Interviewer: A loop tyrosine stands out in this largely acidic site on an AbiEii/AbiGii toxin family nucleotidyl transferase from Microbacteriaceae.

The target sequence is: MIEGLRDLVSRLRGIGQPSRIQIVGGAAIALTLNEHRSATADIDGPVSPPGVVLALAEQIASERNWRSDWLNDAAAQFVPSGYGRSAGWLTIYDADGVTVQVADAETLLAMKVFAAQKRGRRELEDLEVLIPAIGLTTVDEVEELFESFYPGDELTPRTASIIQAVLNLHSPKPPAPPRPDLGQ

The starting minibinder is: SGFERRAAGMTDGELRRDQAMYAALLQHLLTSPRVGDPETQRQIATVRRRLAILQREIERLARERQ

Backbone model:
Amino acid sequence: MIEGLRDLVSRLRGIGQPSRIQIVGGAAIALTLNEHRSATADIDGPVSPPGVVLALAEQIASERNWRSDWLNDAAAQFVPSGYGRSAGWLTIYDADGVTVQVADAETLLAMKVFAAQKRGRRELEDLEVLIPAIGLTTVDEVEELFESFYPGDELTPRTASIIQAVLNLHSPKPPAPPRPDLGQ
Amino acid sequence: SGFERRAAGMTDGELRRDQAMYAALLQHLLTSPRVGDPETQRQIATVRRRLAILQREIERLARERQ
């Protein structure tokens, strides 16, 4: 994960391409919140410009015999960017017009809740990290945060029950990992 | 609902900010090519309920100032 990201950043700087890589999902949690989270299969999020960034990522994958989608923008369409609260970003690298950002904990939680409503149990581990990291203590607080990012949506009873189960089991949490070294 | 309880605790500025946002969102949903989709219709219903709640709370605060 980090090795591929360092290579991509190096190539983008080498061709002088102004670019932005924004990371969401499990990779974002692993990079900023939970040093114990196992490595994810992919890095996912909005990239700009998508053609150049994704083409270089594919080239890296070909050279290293990695999955072609180790870096992808599949989640970009789900990033809050409409009529509600905008996604928050933490910059973890910024040099020569190339920036790498990670969604903040509140944005990640809202996106996880959004995904959990469609997929269910896969999201439980990350909710267990994010909810205490933000300091939320009630389902109502999580609902309010979710609705602030996705104002046309409501928590389902199933998702509310999952969130309550997480709240019943957890207290505040372990230290964040060190900032990743993406090079000069 | 949780939204109704939270709206009851909002200031006039917060209520009007949310009202403006939900009004814009409603217009977007109503003019969407996907307006016929069940998911879009559920979103429209949610937004309409929230606009009604916000309007009630705005009127309550206005009465309290008289």

How do they meet?

Designer: Every structure and binding outcome here is a computed prediction, not a measurement. The binder's first helix faces the target's acidic D140, E143, E144 and E147. Its second lies against target Y83 and P151, and its third reaches E147 and the target loop from P151 to E154.

Interviewer: What does Y22F+Q43L+V47L do to the binder?

Designer: It ranks far worse than the start, with no reliable placement on the target. Binder Y22, against target P151, loses its hydroxyl, while leucines replace two third-helix residues that graze target G152. Which mutation matters is unclear.

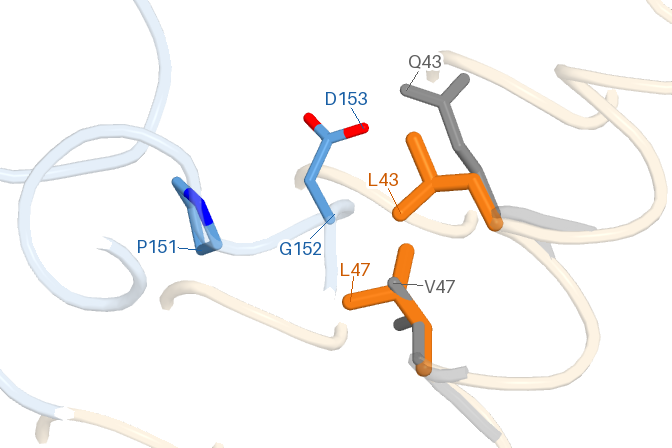
Q43L and V47L are overlaid on the earlier pose, with old side chains gray, new ones orange, and target P151, G152 and D153 blue. The close-ups each come from a single predicted structure, whose polar contacts are dashed; only those that persist from model to model count as bonds in the text.

Interviewer: And R6K+R49V?

Designer: It underperforms badly in silico. Binder R6 originally forms salt bridges with target D140, E143 and E147, and binder R49 with target E154. No convincing complex emerges, perhaps because lysine spans fewer acids than arginine and valine has no charge.

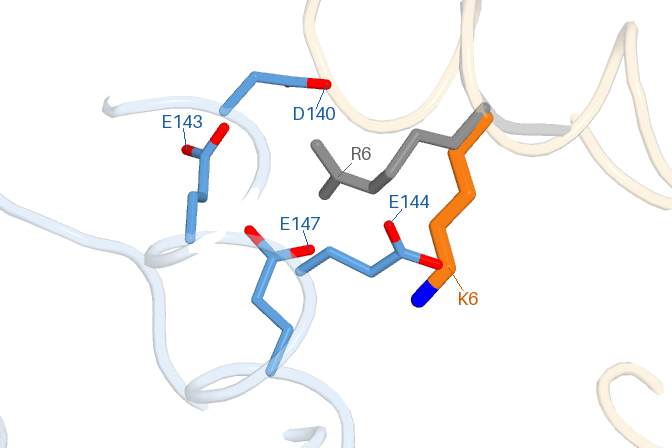
R6K is overlaid on the earlier pose beside target D140, E143, E144 and E147.

Interviewer: What about G2A+R6K+Y22W?

Designer: This is predicted to be severely damaging, leaving the docking uncertain. R6K recurs, making it a suspect, but added bulk near target D140 and P151 could also contribute.

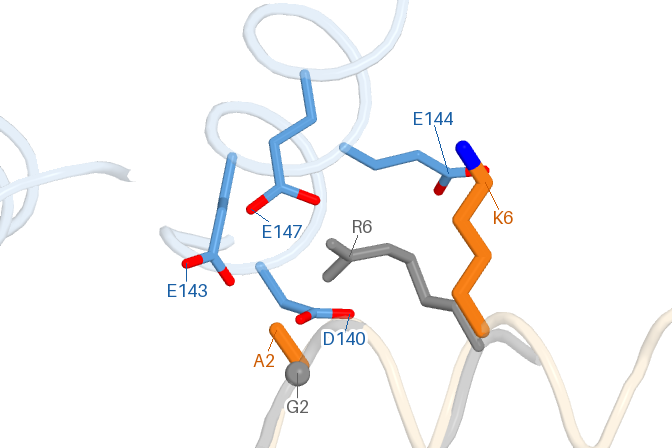
R6K and G2A appear on the earlier pose with target D140, E143, E144 and E147.

Interviewer: How does H28I+R50I fare?

Designer: It ranks far worse, with no dependable pose. In the starting binder, H28 rests on target Y83, while R50 pairs with target E147 and hydrogen-bonds to the backbone of P151 and D153. An isoleucine side chain can make neither polar interaction.

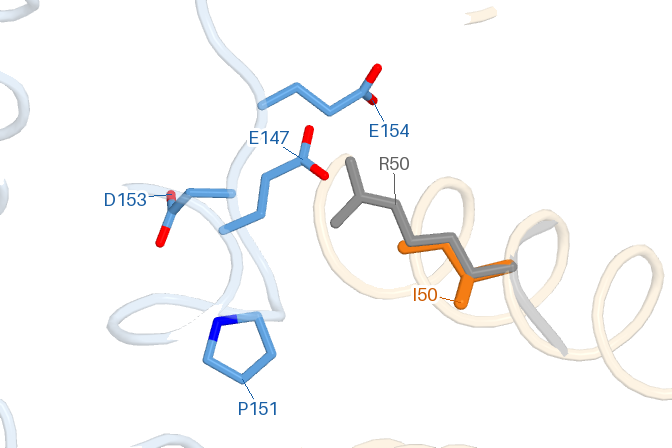
R50I is superimposed on the earlier pose near target E147, P151, D153 and E154.

Interviewer: And A24P+R50K?

Designer: It outperforms the start in silico, and both mutations carry forward. Binder K50 keeps the salt bridge and backbone bonds, and P24, in the second helix, still touches target Y83. Binder E39 gains contact with target K118, while T46 loses its hydrogen bond to target E154. These contacts don't clearly explain the gain.

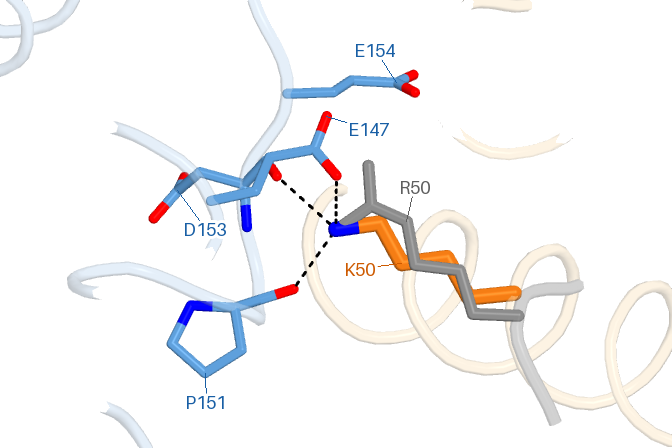
R50K is shown with target E147, P151, D153 and E154.

Interviewer: What happens with Y22V+K50Y?

Designer: It ranks far below the best design so far and cannot be placed reliably. Valine offers target P151 less surface, and tyrosine removes the positive charge facing target E147. Either could hurt.

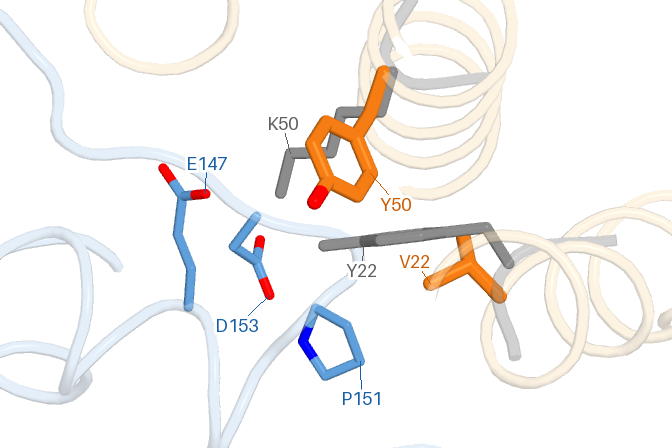
K50Y and Y22V are laid onto the earlier pose beside target E147, P151 and D153.

Interviewer: And M21H+T46S?

Designer: The pair is predicted to be very damaging. The binder's flexible, nonpolar M21 spans target Y83 and P151, whereas histidine reaches only P151, and binder P24 loses Y83 too. Serine, lacking threonine's methyl, merely brushes target D153 and E154, where T46 sits snugly.

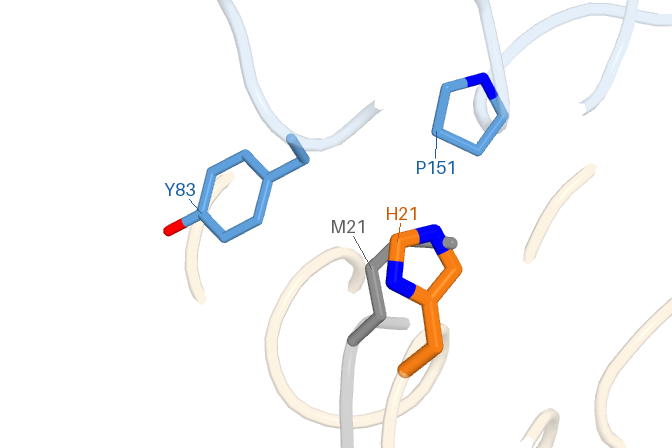
M21H is shown with target Y83 and P151.

Interviewer: How about L25F+H28N+R49H?

Designer: That candidate ranks worse. Binder F25 and N28 retain contact with target Y83, and F25 adds target G152. But H49 loses arginine's salt bridge to target E154, a plausible cost, and binder E39 stops resting against target K118.

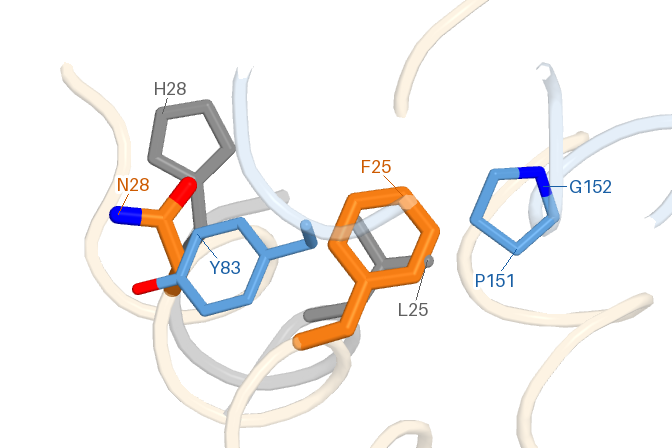
L25F and H28N appear beside target Y83, P151 and G152.

Interviewer: What of F3R+T46S+K50Y?

Designer: It underperforms heavily in silico, yielding no trustworthy complex. Binder F3 only skims target E143 and E147, so losing K50's charge or T46's packing seems the likelier cause.

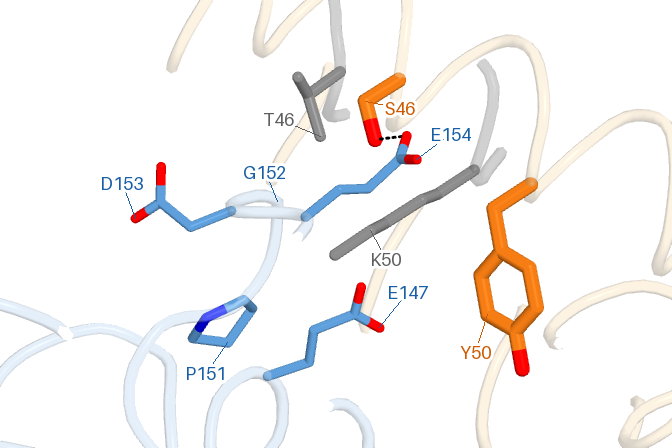
T46S and K50Y are shown with target E147 and the P151 to E154 loop.

Interviewer: And L54V alone?

Designer: It is predicted to be advantageous and is kept. Neither residue at this third-helix position touches the target steadily. Binder T46 gains target G152 while P24 loosens from target Y83, so the benefit may be indirect.

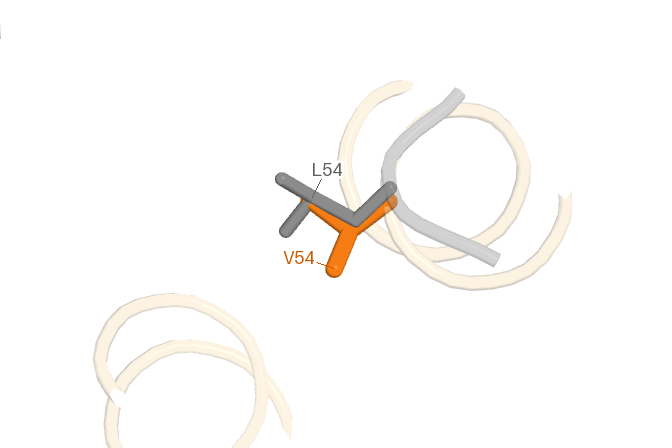
L54V is shown, with no target residue close enough to draw.

Interviewer: What does Q43F+K50L do?

Designer: It ranks far worse, and its placement is unresolved. Phenylalanine adds bulk near target G152 and D153, while leucine cannot supply lysine's salt bridge or hydrogen bonds. This again suggests binder position 50 needs a positive charge.

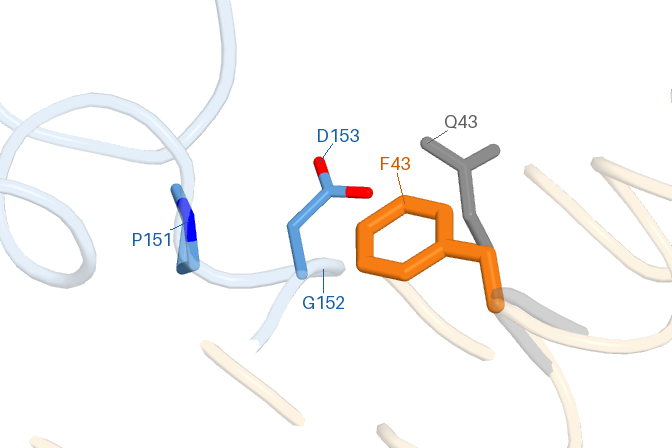
Q43F is overlaid on the earlier pose near target P151, G152 and D153.

Interviewer: And E39Y?

Designer: It is predicted to be tolerated, ranking about level, and isn't kept. Binder E39, on the third helix, pairs with target K118 but sits near the like-charged target D153. Tyrosine exchanges both for a hydrogen bond to D153, apparently an even trade.

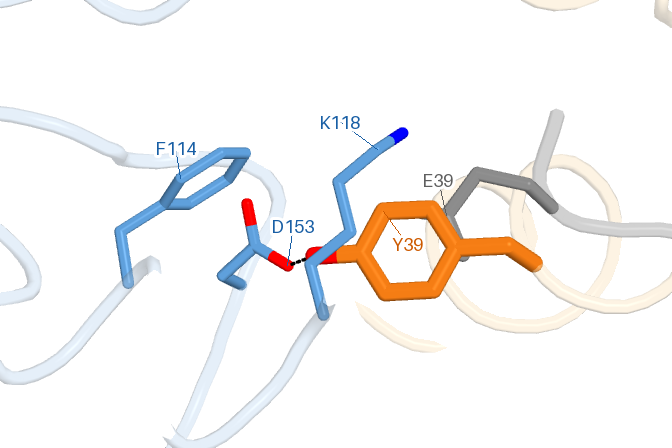
E39Y is shown with target F114, K118 and D153.

Interviewer: How does H28L+Q43R compare?

Designer: It ranks much worse. Binder L28 loses histidine's contact with target Y83. Unlike the loosely engaged glutamine, binder R43 forms a salt bridge with target D153, but it approaches the target's positive K118, which loses its packing with binder E39. The costs seem to outweigh the new bridge.

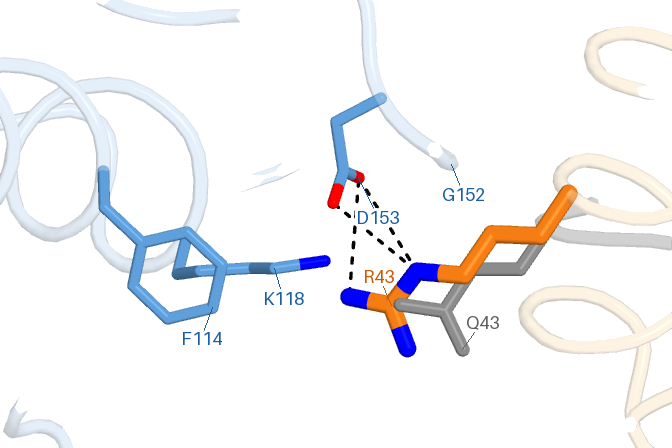
Q43R appears among target F114, K118, G152 and D153.

Interviewer: What about P24A+E39Y+R42Q?

Designer: In silico it outperforms the best design so far, and all three carry forward. Binder A24, better suited to a helix than proline, restores packing against target Y83. Binder Y39 gives up glutamate's salt bridge but lies against target K118 and D153, hydrogen-bonding to the latter. Binder position 42 has no steady contact before or after. E39Y alone is neutral, so the credit belongs to the combination.

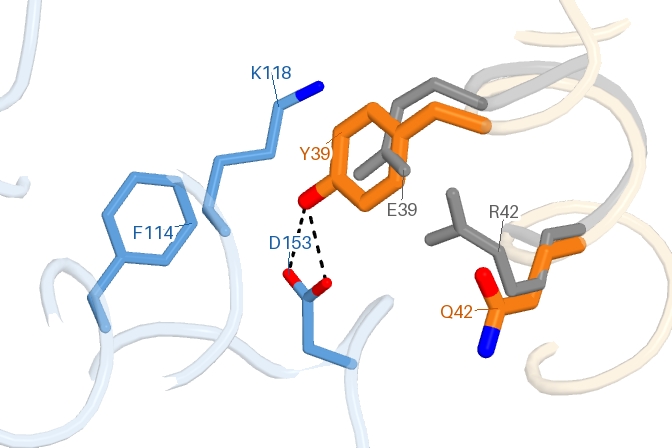
E39Y and R42Q are shown with target F114, K118 and D153.

Interviewer: And L25V+V47L?

Designer: It underperforms in silico. Binder V25 still touches target Y83 and P151, L47 presses closer than valine to target P151 and G152, and hydrogen bonds appear elsewhere. However, binder A24 loses target Y83 and T46 loses target D153. The contacts alone don't settle why it slips.

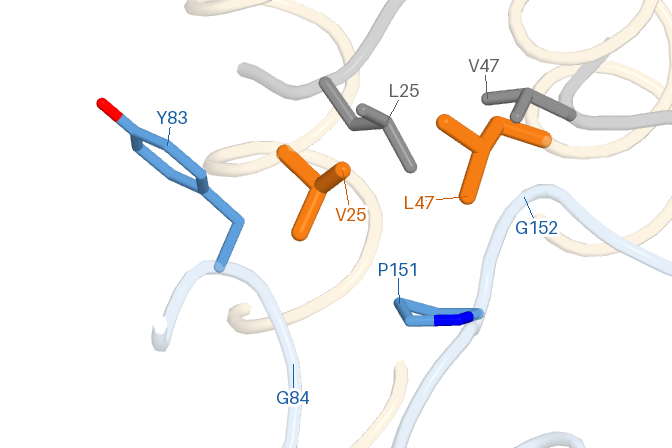
L25V and V47L appear with target Y83, G84, P151 and G152.

Interviewer: What happens with L25I+R49P?

Designer: It is predicted to be highly damaging. Isoleucine preserves leucine's contacts with target Y83 and P151. Proline removes the salt bridge to target E154 and may distort the third helix, making it the likelier culprit.

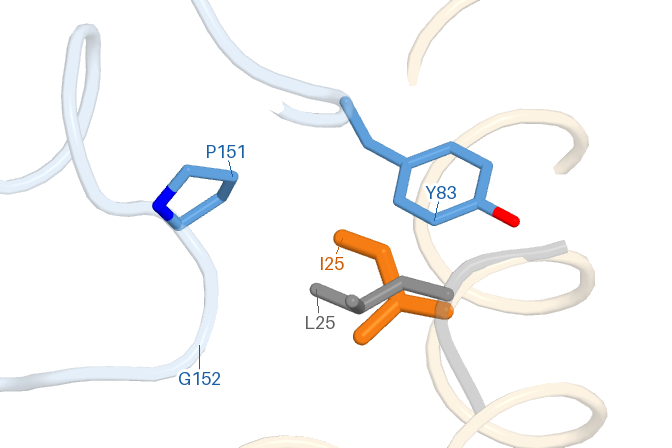
L25I is shown beside target Y83, P151 and G152.

Interviewer: Which design is best overall?

Designer: The one carrying E39Y+R42Q+R50K+L54V. It ranks far better than the start, with a confidently predicted interface.

Its sequence is: SGFERRAAGMTDGELRRDQAMYAALLQHLLTSPRVGDPYTQQQIATVRRKLAIVQREIERLARERQ

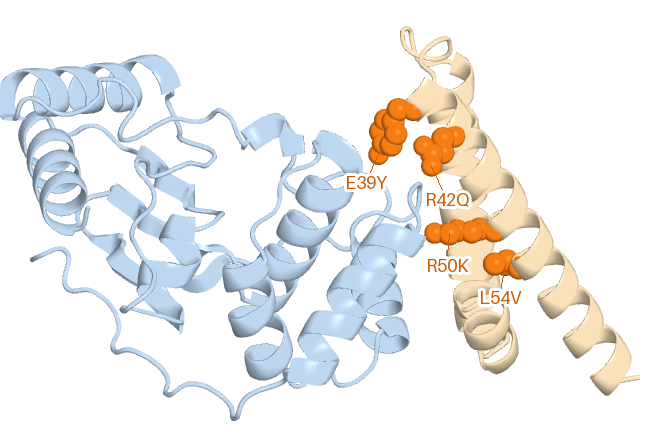
The whole final complex shows the target pale blue, the binder pale orange, and side chains differing from the start as orange spheres.

Interviewer: What does this target want from a binder?

Designer: The predictions favor positive side chains facing its acids: binder R5 at target D140, R6 at D140, E143 and E147, and R49 at E154. At binder position 50, lysine or arginine reaches both target E147 and the loop backbone.

They also favor a largely nonpolar second-helix face, with binder M21, Y22, A24, L25 and H28 covering target Y83 and P151. On the third helix, T46 fits the target loop, Y39 suits target K118 and D153, and V54 helps without steady contact.

Candidates that remove the charge at binder position 49 or 50, replace R6, or pull position 21 or 28 away from target Y83 all rank worse. Those changes look best avoided, though each appears only alongside other mutations.